# Fitting a minibinder to the helical face of GlcNAc-PI de-N-acetylase

The binder covers a mostly helical surface of bacterial GlcNAc-PI de-N-acetylase, where hydrophobic side chains lie among charged and polar ones. All structures and binding effects here are computed, not measured.

Target sequence: MNILAIGPHPDDIEFGCGGALIKYIKKRHNVYLLVLTKGGIRGNGEVRKKEQEAAAEFMKAKQVFWGNFKDTEVPINNNLISTIEGVINKTKPHIIFFNYIDDTHQDHRVIAQACASATRYIKEALHYEVPTSQNFQPDIFVDIGDVLDKKLQLLGIHASQVDKTKVENLTILESARSCAIFRGYQGRVKYAEGFKAIRILKEI

Starting binder, 69 residues: FYSEKFFKHYAGSPKPFRKALRLLAKAIDSGDKKLFKKAEKAAKKAAKKASPSERAILQNQILLFKTIN

A model of the two together, with the target as the first chain:
Amino acid sequence: MNILAIGPHPDDIEFGCGGALIKYIKKRHNVYLLVLTKGGIRGNGEVRKKEQEAAAEFMKAKQVFWGNFKDTEVPINNNLISTIEGVINKTKPHIIFFNYIDDTHQDHRVIAQACASATRYIKEALHYEVPTSQNFQPDIFVDIGDVLDKKLQLLGIHASQVDKTKVENLTILESARSCAIFRGYQGRVKYAEGFKAIRILKEI
Amino acid sequence: FYSEKFFKHYAGSPKPFRKALRLLAKAIDSGDKKLFKKAEKAAKKAAKKASPSERAILQNQILLFKTIN
């Protein structure tokens, strides 16, 4: 299968669905990443781009696509939707993951809205959560116990971001592990990633 | 996961950093505490002249080993 994961900034994909993506790659599925910004309003964009590319190599994603929109200036327009549709046409995904629409970050809201439009004909589409997500109530759980250590290694490759939670003594690594435990309990396992389904085609 | 292609993303970094990174990666994958002690010494040596970005990478790899093991 072909899987496309879409994220606003470097590290969002890995936080939200990195465990699920590693599991798909271990089962020899093709994973593609679309990152819409470099996340560097303050000049760190090239560092974050290199971190994202190293993270993609670590997980063995097939390709990273870049939207090249400017952080905090992602417009609600046809260019954003067409950029996403272009990658969908190129990768022909069976499953798309993207960020949740209720979010404190303006770029996340705009990008989730555009993804909803661009993915309207894809049979399986799921929201993942990130720390800025609000009111996220997952209805799909993926057991990531076998790959949690790999997910934490993956997030650690985004080294410029690990300590940038703006919460004293909290790293993204601790946050991701705690999220996996919390969603794990809800999903009746020790560690899980939670998803909100837009569409799931169940085959019986 | 830690492949030669992965390590090529750090080819522009100094040799002490690249050596420490490889040792840390091996220790993380194996859980070998003797290898980790060797890797931690290499990381402390590399950190003395490392950039802030390179220090953050080494510190995160040490944290990962301790978190996993």

Every mutation is in the binder. Each mutant is built from, and compared with, the template, meaning the best design so far.

## Helix 1 and its partners in helix 4

The first mutant combines p.Lys5Glu and p.Asn60Gly. Binder Lys5 forms a salt bridge with target Glu57, while binder Asn60 rests against target Val162. The pair is predicted to diminish binding. The pose shifts, the new glutamate finds no stable partner, and the glycine only grazes target Gly156 and Ile157. Charge repulsion or a more flexible helix could be responsible.

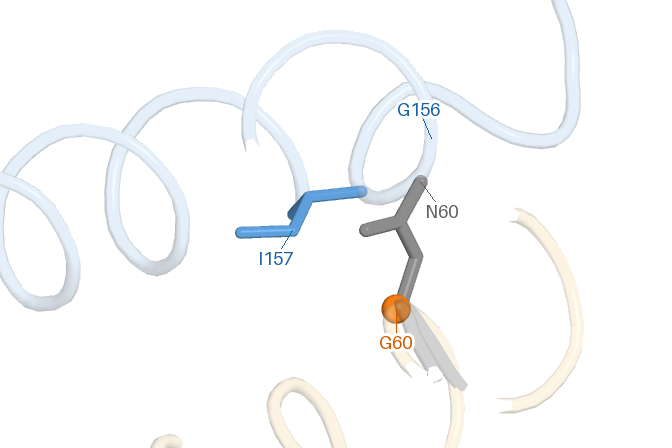
Mutation p.Asn60Gly near target Gly156 and Ile157, with the old binder overlaid on the new pose (old side chain gray, new orange, target residues blue). Only one of the repeated predictions is pictured each time, with dashes for its possible hydrogen bonds; the text follows the consensus of the predictions, so the two can differ.

Next, p.Lys5His alters the same salt bridge, and p.Thr67Asp replaces a residue with a backbone hydrogen bond to target Arg177. By the model, this mutant is much less likely to bind. It has no reliable placement. A mostly neutral histidine may fail to replace lysine's charge, though the aspartate could also contribute.

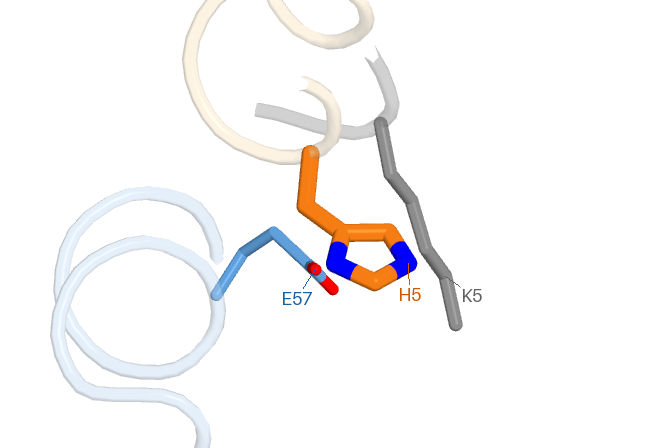
Mutation p.Lys5His beside target Glu57, overlaid on the template's pose.

On its own, p.Phe6Lys replaces a ring nestled among target Ala54, Phe58 and Ile157. Predicted binding drops sharply, and the model cannot settle on a pose. This hydrophobic patch probably tolerates a buried charge poorly.

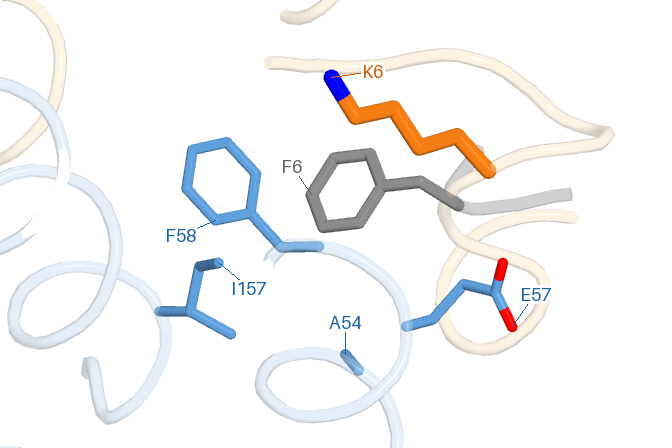
Mutation p.Phe6Lys on the template's pose, with target Ala54, Glu57, Phe58 and Ile157.

In p.His9Phe with p.Thr67Ser, the outgoing histidine lies against target Glu53, Ala54 and Glu57, and the threonine bonds to target Arg177. Together they are predicted to diminish binding greatly. No dependable contacts emerge to show whether losing histidine's polarity or threonine's methyl group matters more.

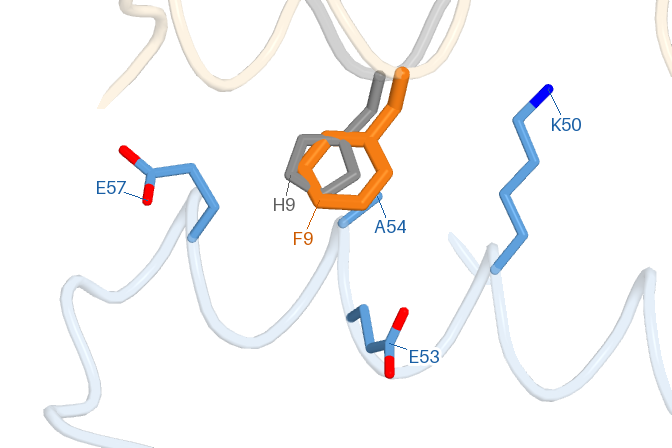
Mutation p.His9Phe with target Lys50, Glu53, Ala54 and Glu57.

The pair p.Phe6Gln and p.His9Asn swaps two rings that touch target Ala54 for amides. Binding becomes far less likely in the model, with no clear docking position. Smaller polar groups presumably cannot supply the same packing surface.

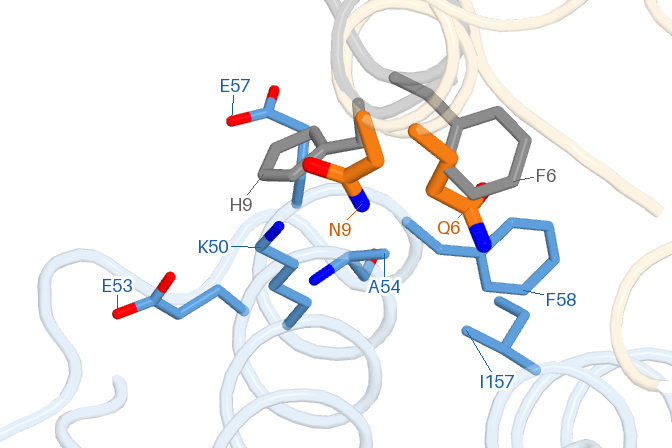
Mutations p.Phe6Gln and p.His9Asn on the template's pose, with target Lys50, Glu53, Ala54, Glu57, Phe58 and Ile157.

## Nonpolar contacts of helix 4 and the interface rim

Along helix 4, p.Ile57Glu and p.Ile68Glu replace isoleucines that meet target Ala159 and Asp149, respectively. The model predicts a large loss of binding and leaves the pose uncertain. One carboxylate would face a methyl group and the other a like charge, both plausibly unfavorable.

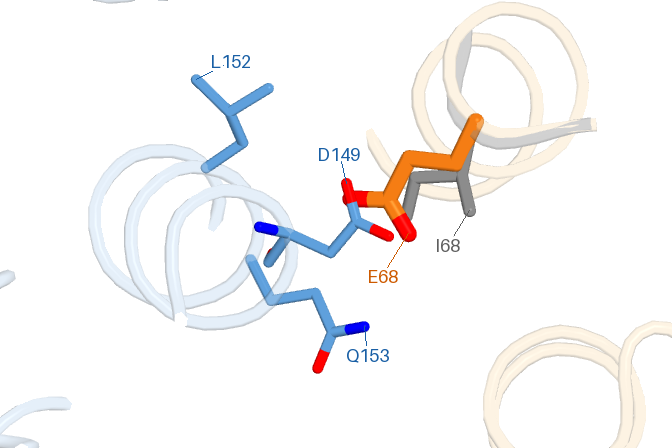
Mutation p.Ile68Glu on the template's pose, near target Asp149, Leu152 and Gln153.

With p.Leu63Asp, the residue replaced only brushes target Leu173. This mutant is much less likely to bind, by the model, and cannot be placed reliably. So slight a contact does not explain the result; aspartate may destabilize helix 4 itself.

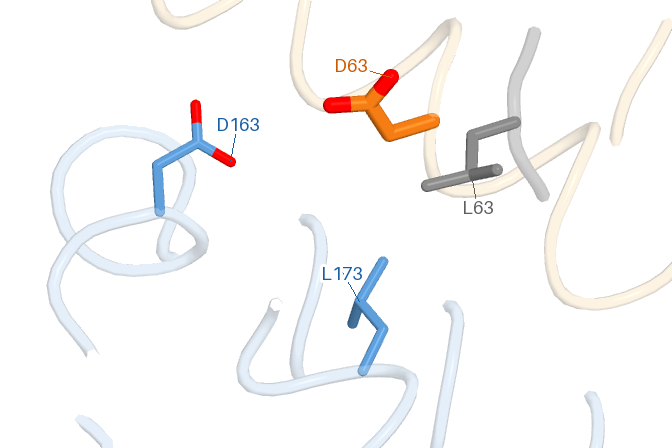
Mutation p.Leu63Asp near target Asp163 and Leu173.

Back in helix 1, p.Lys5Ala removes the charge paired with target Glu57, while p.Tyr10Phe trims a residue skimming target Ala54 and Ile157. Predicted binding is greatly diminished, and no trustworthy pose remains. The lost salt bridge is a suspect, but so is the missing hydroxyl.

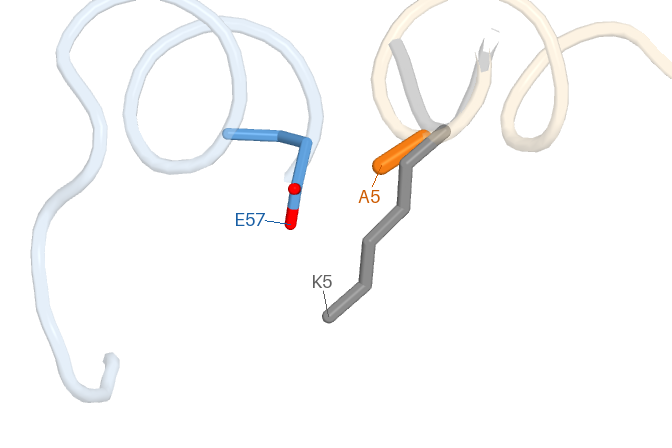
Mutation p.Lys5Ala opposite target Glu57.

The mutations p.Ile57Leu and p.Ile68Leu revisit the contacts with target Ala159 and Asp149. They are predicted to boost binding, and this mutant becomes the template. Both leucines keep those partners, and binder Ala56 now also meets target Ala159. Leucine preserves hydrophobicity and suits helices better than beta-branched isoleucine, which may help at either site.

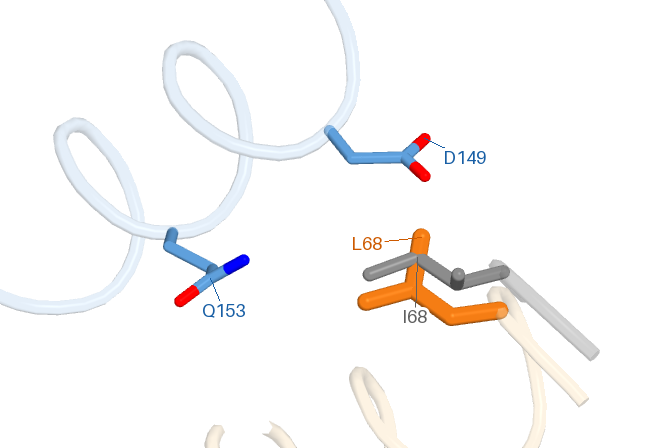
Mutation p.Ile68Leu beside target Asp149 and Gln153.

Early in helix 4, p.Ser53Gln lengthens a residue in marginal contact with target Val47 and Ala159. Predicted binding is essentially unchanged, so the serine stays. Glutamine does lean on target Val47, but that contact apparently adds little.

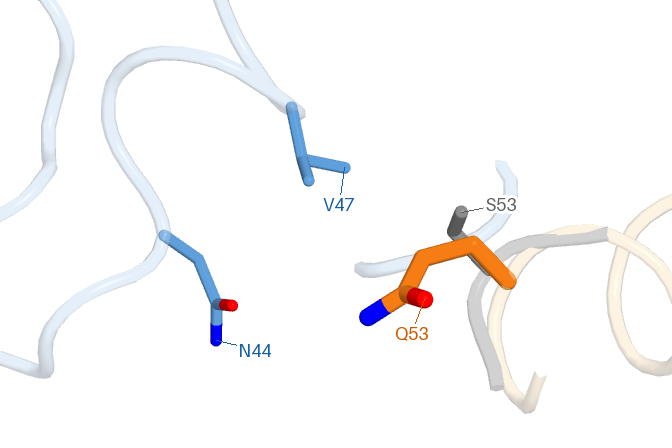
Mutation p.Ser53Gln with target Asn44 and Val47.

Another mutant changes that serine through p.Ser53Ala and adds p.Leu57Met at the contact with target Ala159. The model finds it more likely to bind, and both mutations are carried forward. The alanine sits against target Val47 and the methionine spans target Ile157 and Ala159, although binder Tyr2 loses a hydrogen bond to target Gln153. Broader nonpolar packing is a likely reason, with neither mutation separately credited.

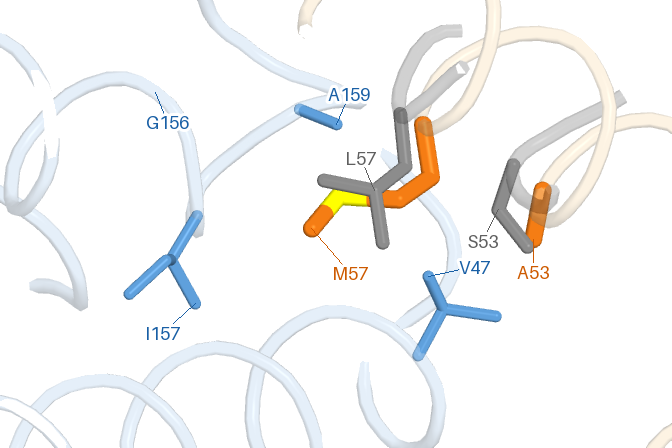
Mutations p.Leu57Met and p.Ser53Ala with target Val47, Gly156, Ile157 and Ala159.

## Around target Lys150

Here p.Phe1Val shrinks a ring touching target Ile22, Phe58, Met59 and Lys150, while p.Met57Glu replaces the methionine against target Ile157 and Ala159. The combination is predicted to diminish binding severely. The pose is unresolved. Valine may underfill the ring's site, and glutamate would again bring charge to a nonpolar surface.

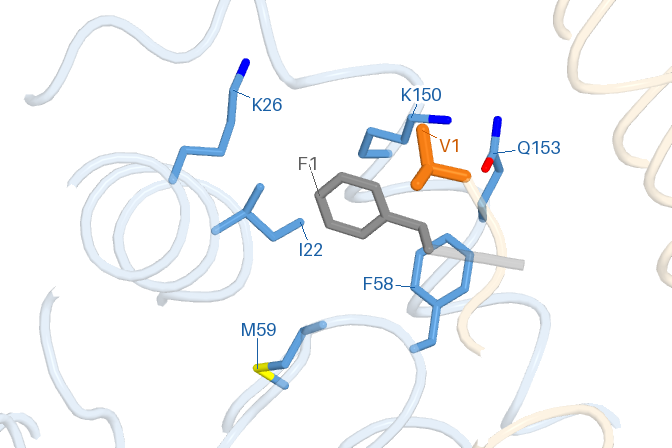
Mutation p.Phe1Val on the template's pose, with target Ile22, Lys26, Phe58, Met59, Lys150 and Gln153.

In helix 2, p.Asp29Ala removes the carboxylate that pairs with target Lys150. By the model, binding is far less likely. Alanine makes no lasting target contact, and because it is the only change, the salt bridge appears important.

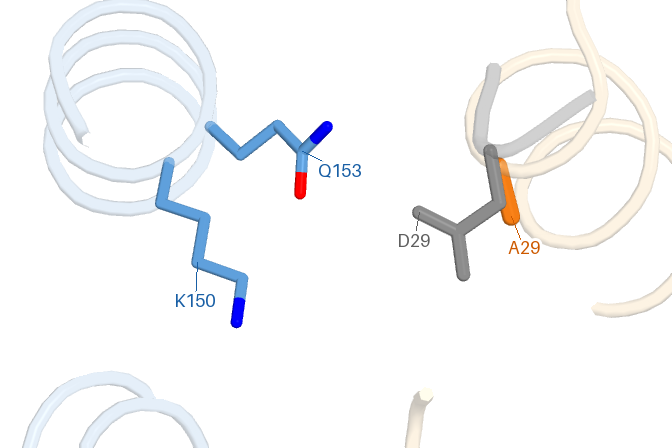
Mutation p.Asp29Ala near target Lys150 and Gln153.

The same p.Asp29Ala is then combined with p.His9Phe, at the contact with target Glu53, Ala54 and Glu57. Predicted binding again falls steeply. The phenylalanine keeps those neighbors and adds packing and a backbone hydrogen bond with target Lys50. Binder Tyr10 also reaches that lysine, and binder Ser3 hydrogen-bonds to target Glu57. The alanine still lacks a partner, and the added contacts seemingly cannot offset the missing salt bridge.

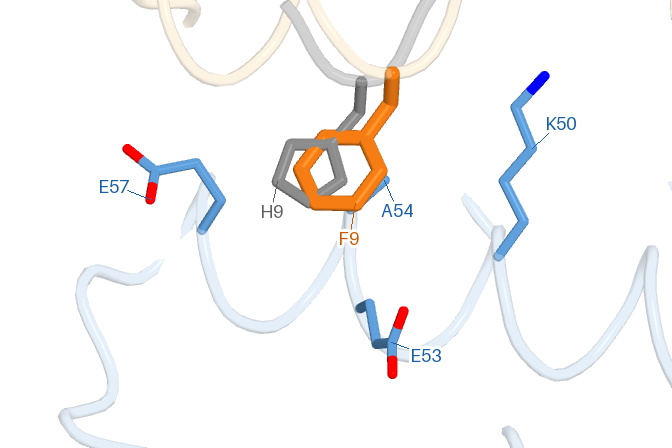
Mutation p.His9Phe among target Lys50, Glu53, Ala54 and Glu57.

## Near target Gly156 and Val47

The single mutation p.Asn60Ser shortens a residue that hydrogen-bonds to the backbone of target Gly156 and lies against target Gly156, Ala159 and Val162. It is predicted to boost binding and joins the template. Serine retains the hydrogen bond and the contact with target Ala159. New hydrogen bonds link binder Asp29 to target Gln153, and binder Gln61 to the backbone of target Gly156. Serine may allow closer seating while keeping a polar side chain, which glycine lacks.

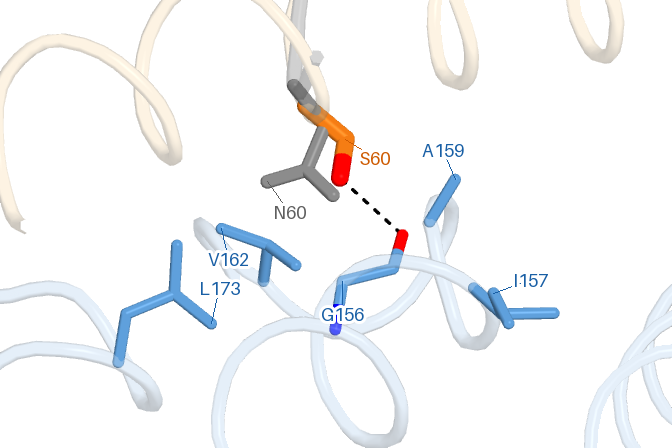
Mutation p.Asn60Ser with target Gly156, Ile157, Ala159, Val162 and Leu173.

Pairing p.His9Val with p.Ala53Trp changes the histidine against target Glu53, Ala54 and Glu57 and the alanine against target Val47. The model rates this mutant less likely to bind, so the template stands. Valine touches target Lys50 and Ala54, with a backbone hydrogen bond to the lysine, but leaves both glutamates. Tryptophan covers target Val47 and Lys50. Meanwhile, binder Lys5 and Ala56 lose their packing against target Glu57 and Ala159, suggesting that one or both mutations disturb the neighboring fit.

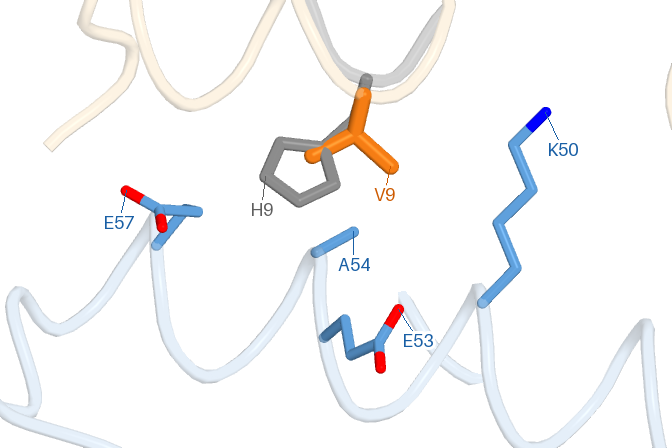
Mutation p.His9Val beside target Lys50, Glu53, Ala54 and Glu57.

## The interface as a whole

The best design carries p.Ser53Ala, p.Ile57Met, p.Asn60Ser and p.Ile68Leu, all in helix 4. By the model, it is far more likely to bind than the starting binder, and its interface is confidently predicted.

Final sequence: FYSEKFFKHYAGSPKPFRKALRLLAKAIDSGDKKLFKKAEKAAKKAAKKASPAERAMLQSQILLFKTLN

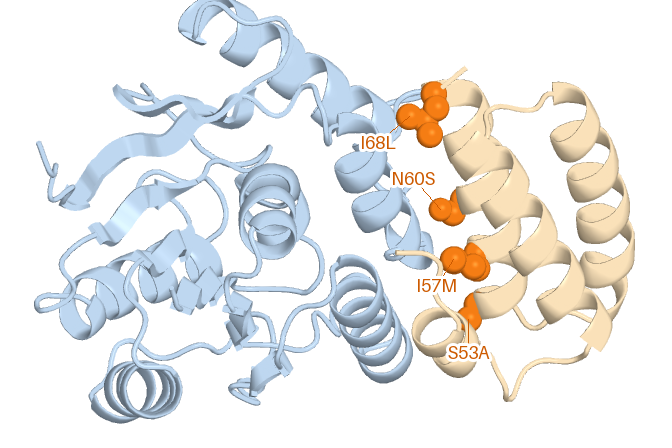
The final complex, with the target pale blue, the binder pale orange and side chains that differ from the start as orange spheres.

The predictions favor keeping the rings of binder Phe1, Tyr2 and Phe6 around target Phe58, and an acidic binder Asp29 opposite target Lys150. Binder Lys5, His9 and Thr67 also look worth retaining, although they are only ever changed alongside other residues.

On helix 4, the model prefers nonpolar, helix-friendly side chains: Ala53 against target Val47, Met57 across target Ile157 and Ala159, and Leu64 and Leu68 around target Leu152. At binder position 60, it favors a small hydrogen-bonding residue facing the backbone of target Gly156. The predictions argue against putting charges at hydrophobic binder positions 6, 57, 63 and 68, and against giving up the salt bridge to target Lys150 for extra contacts at the rim.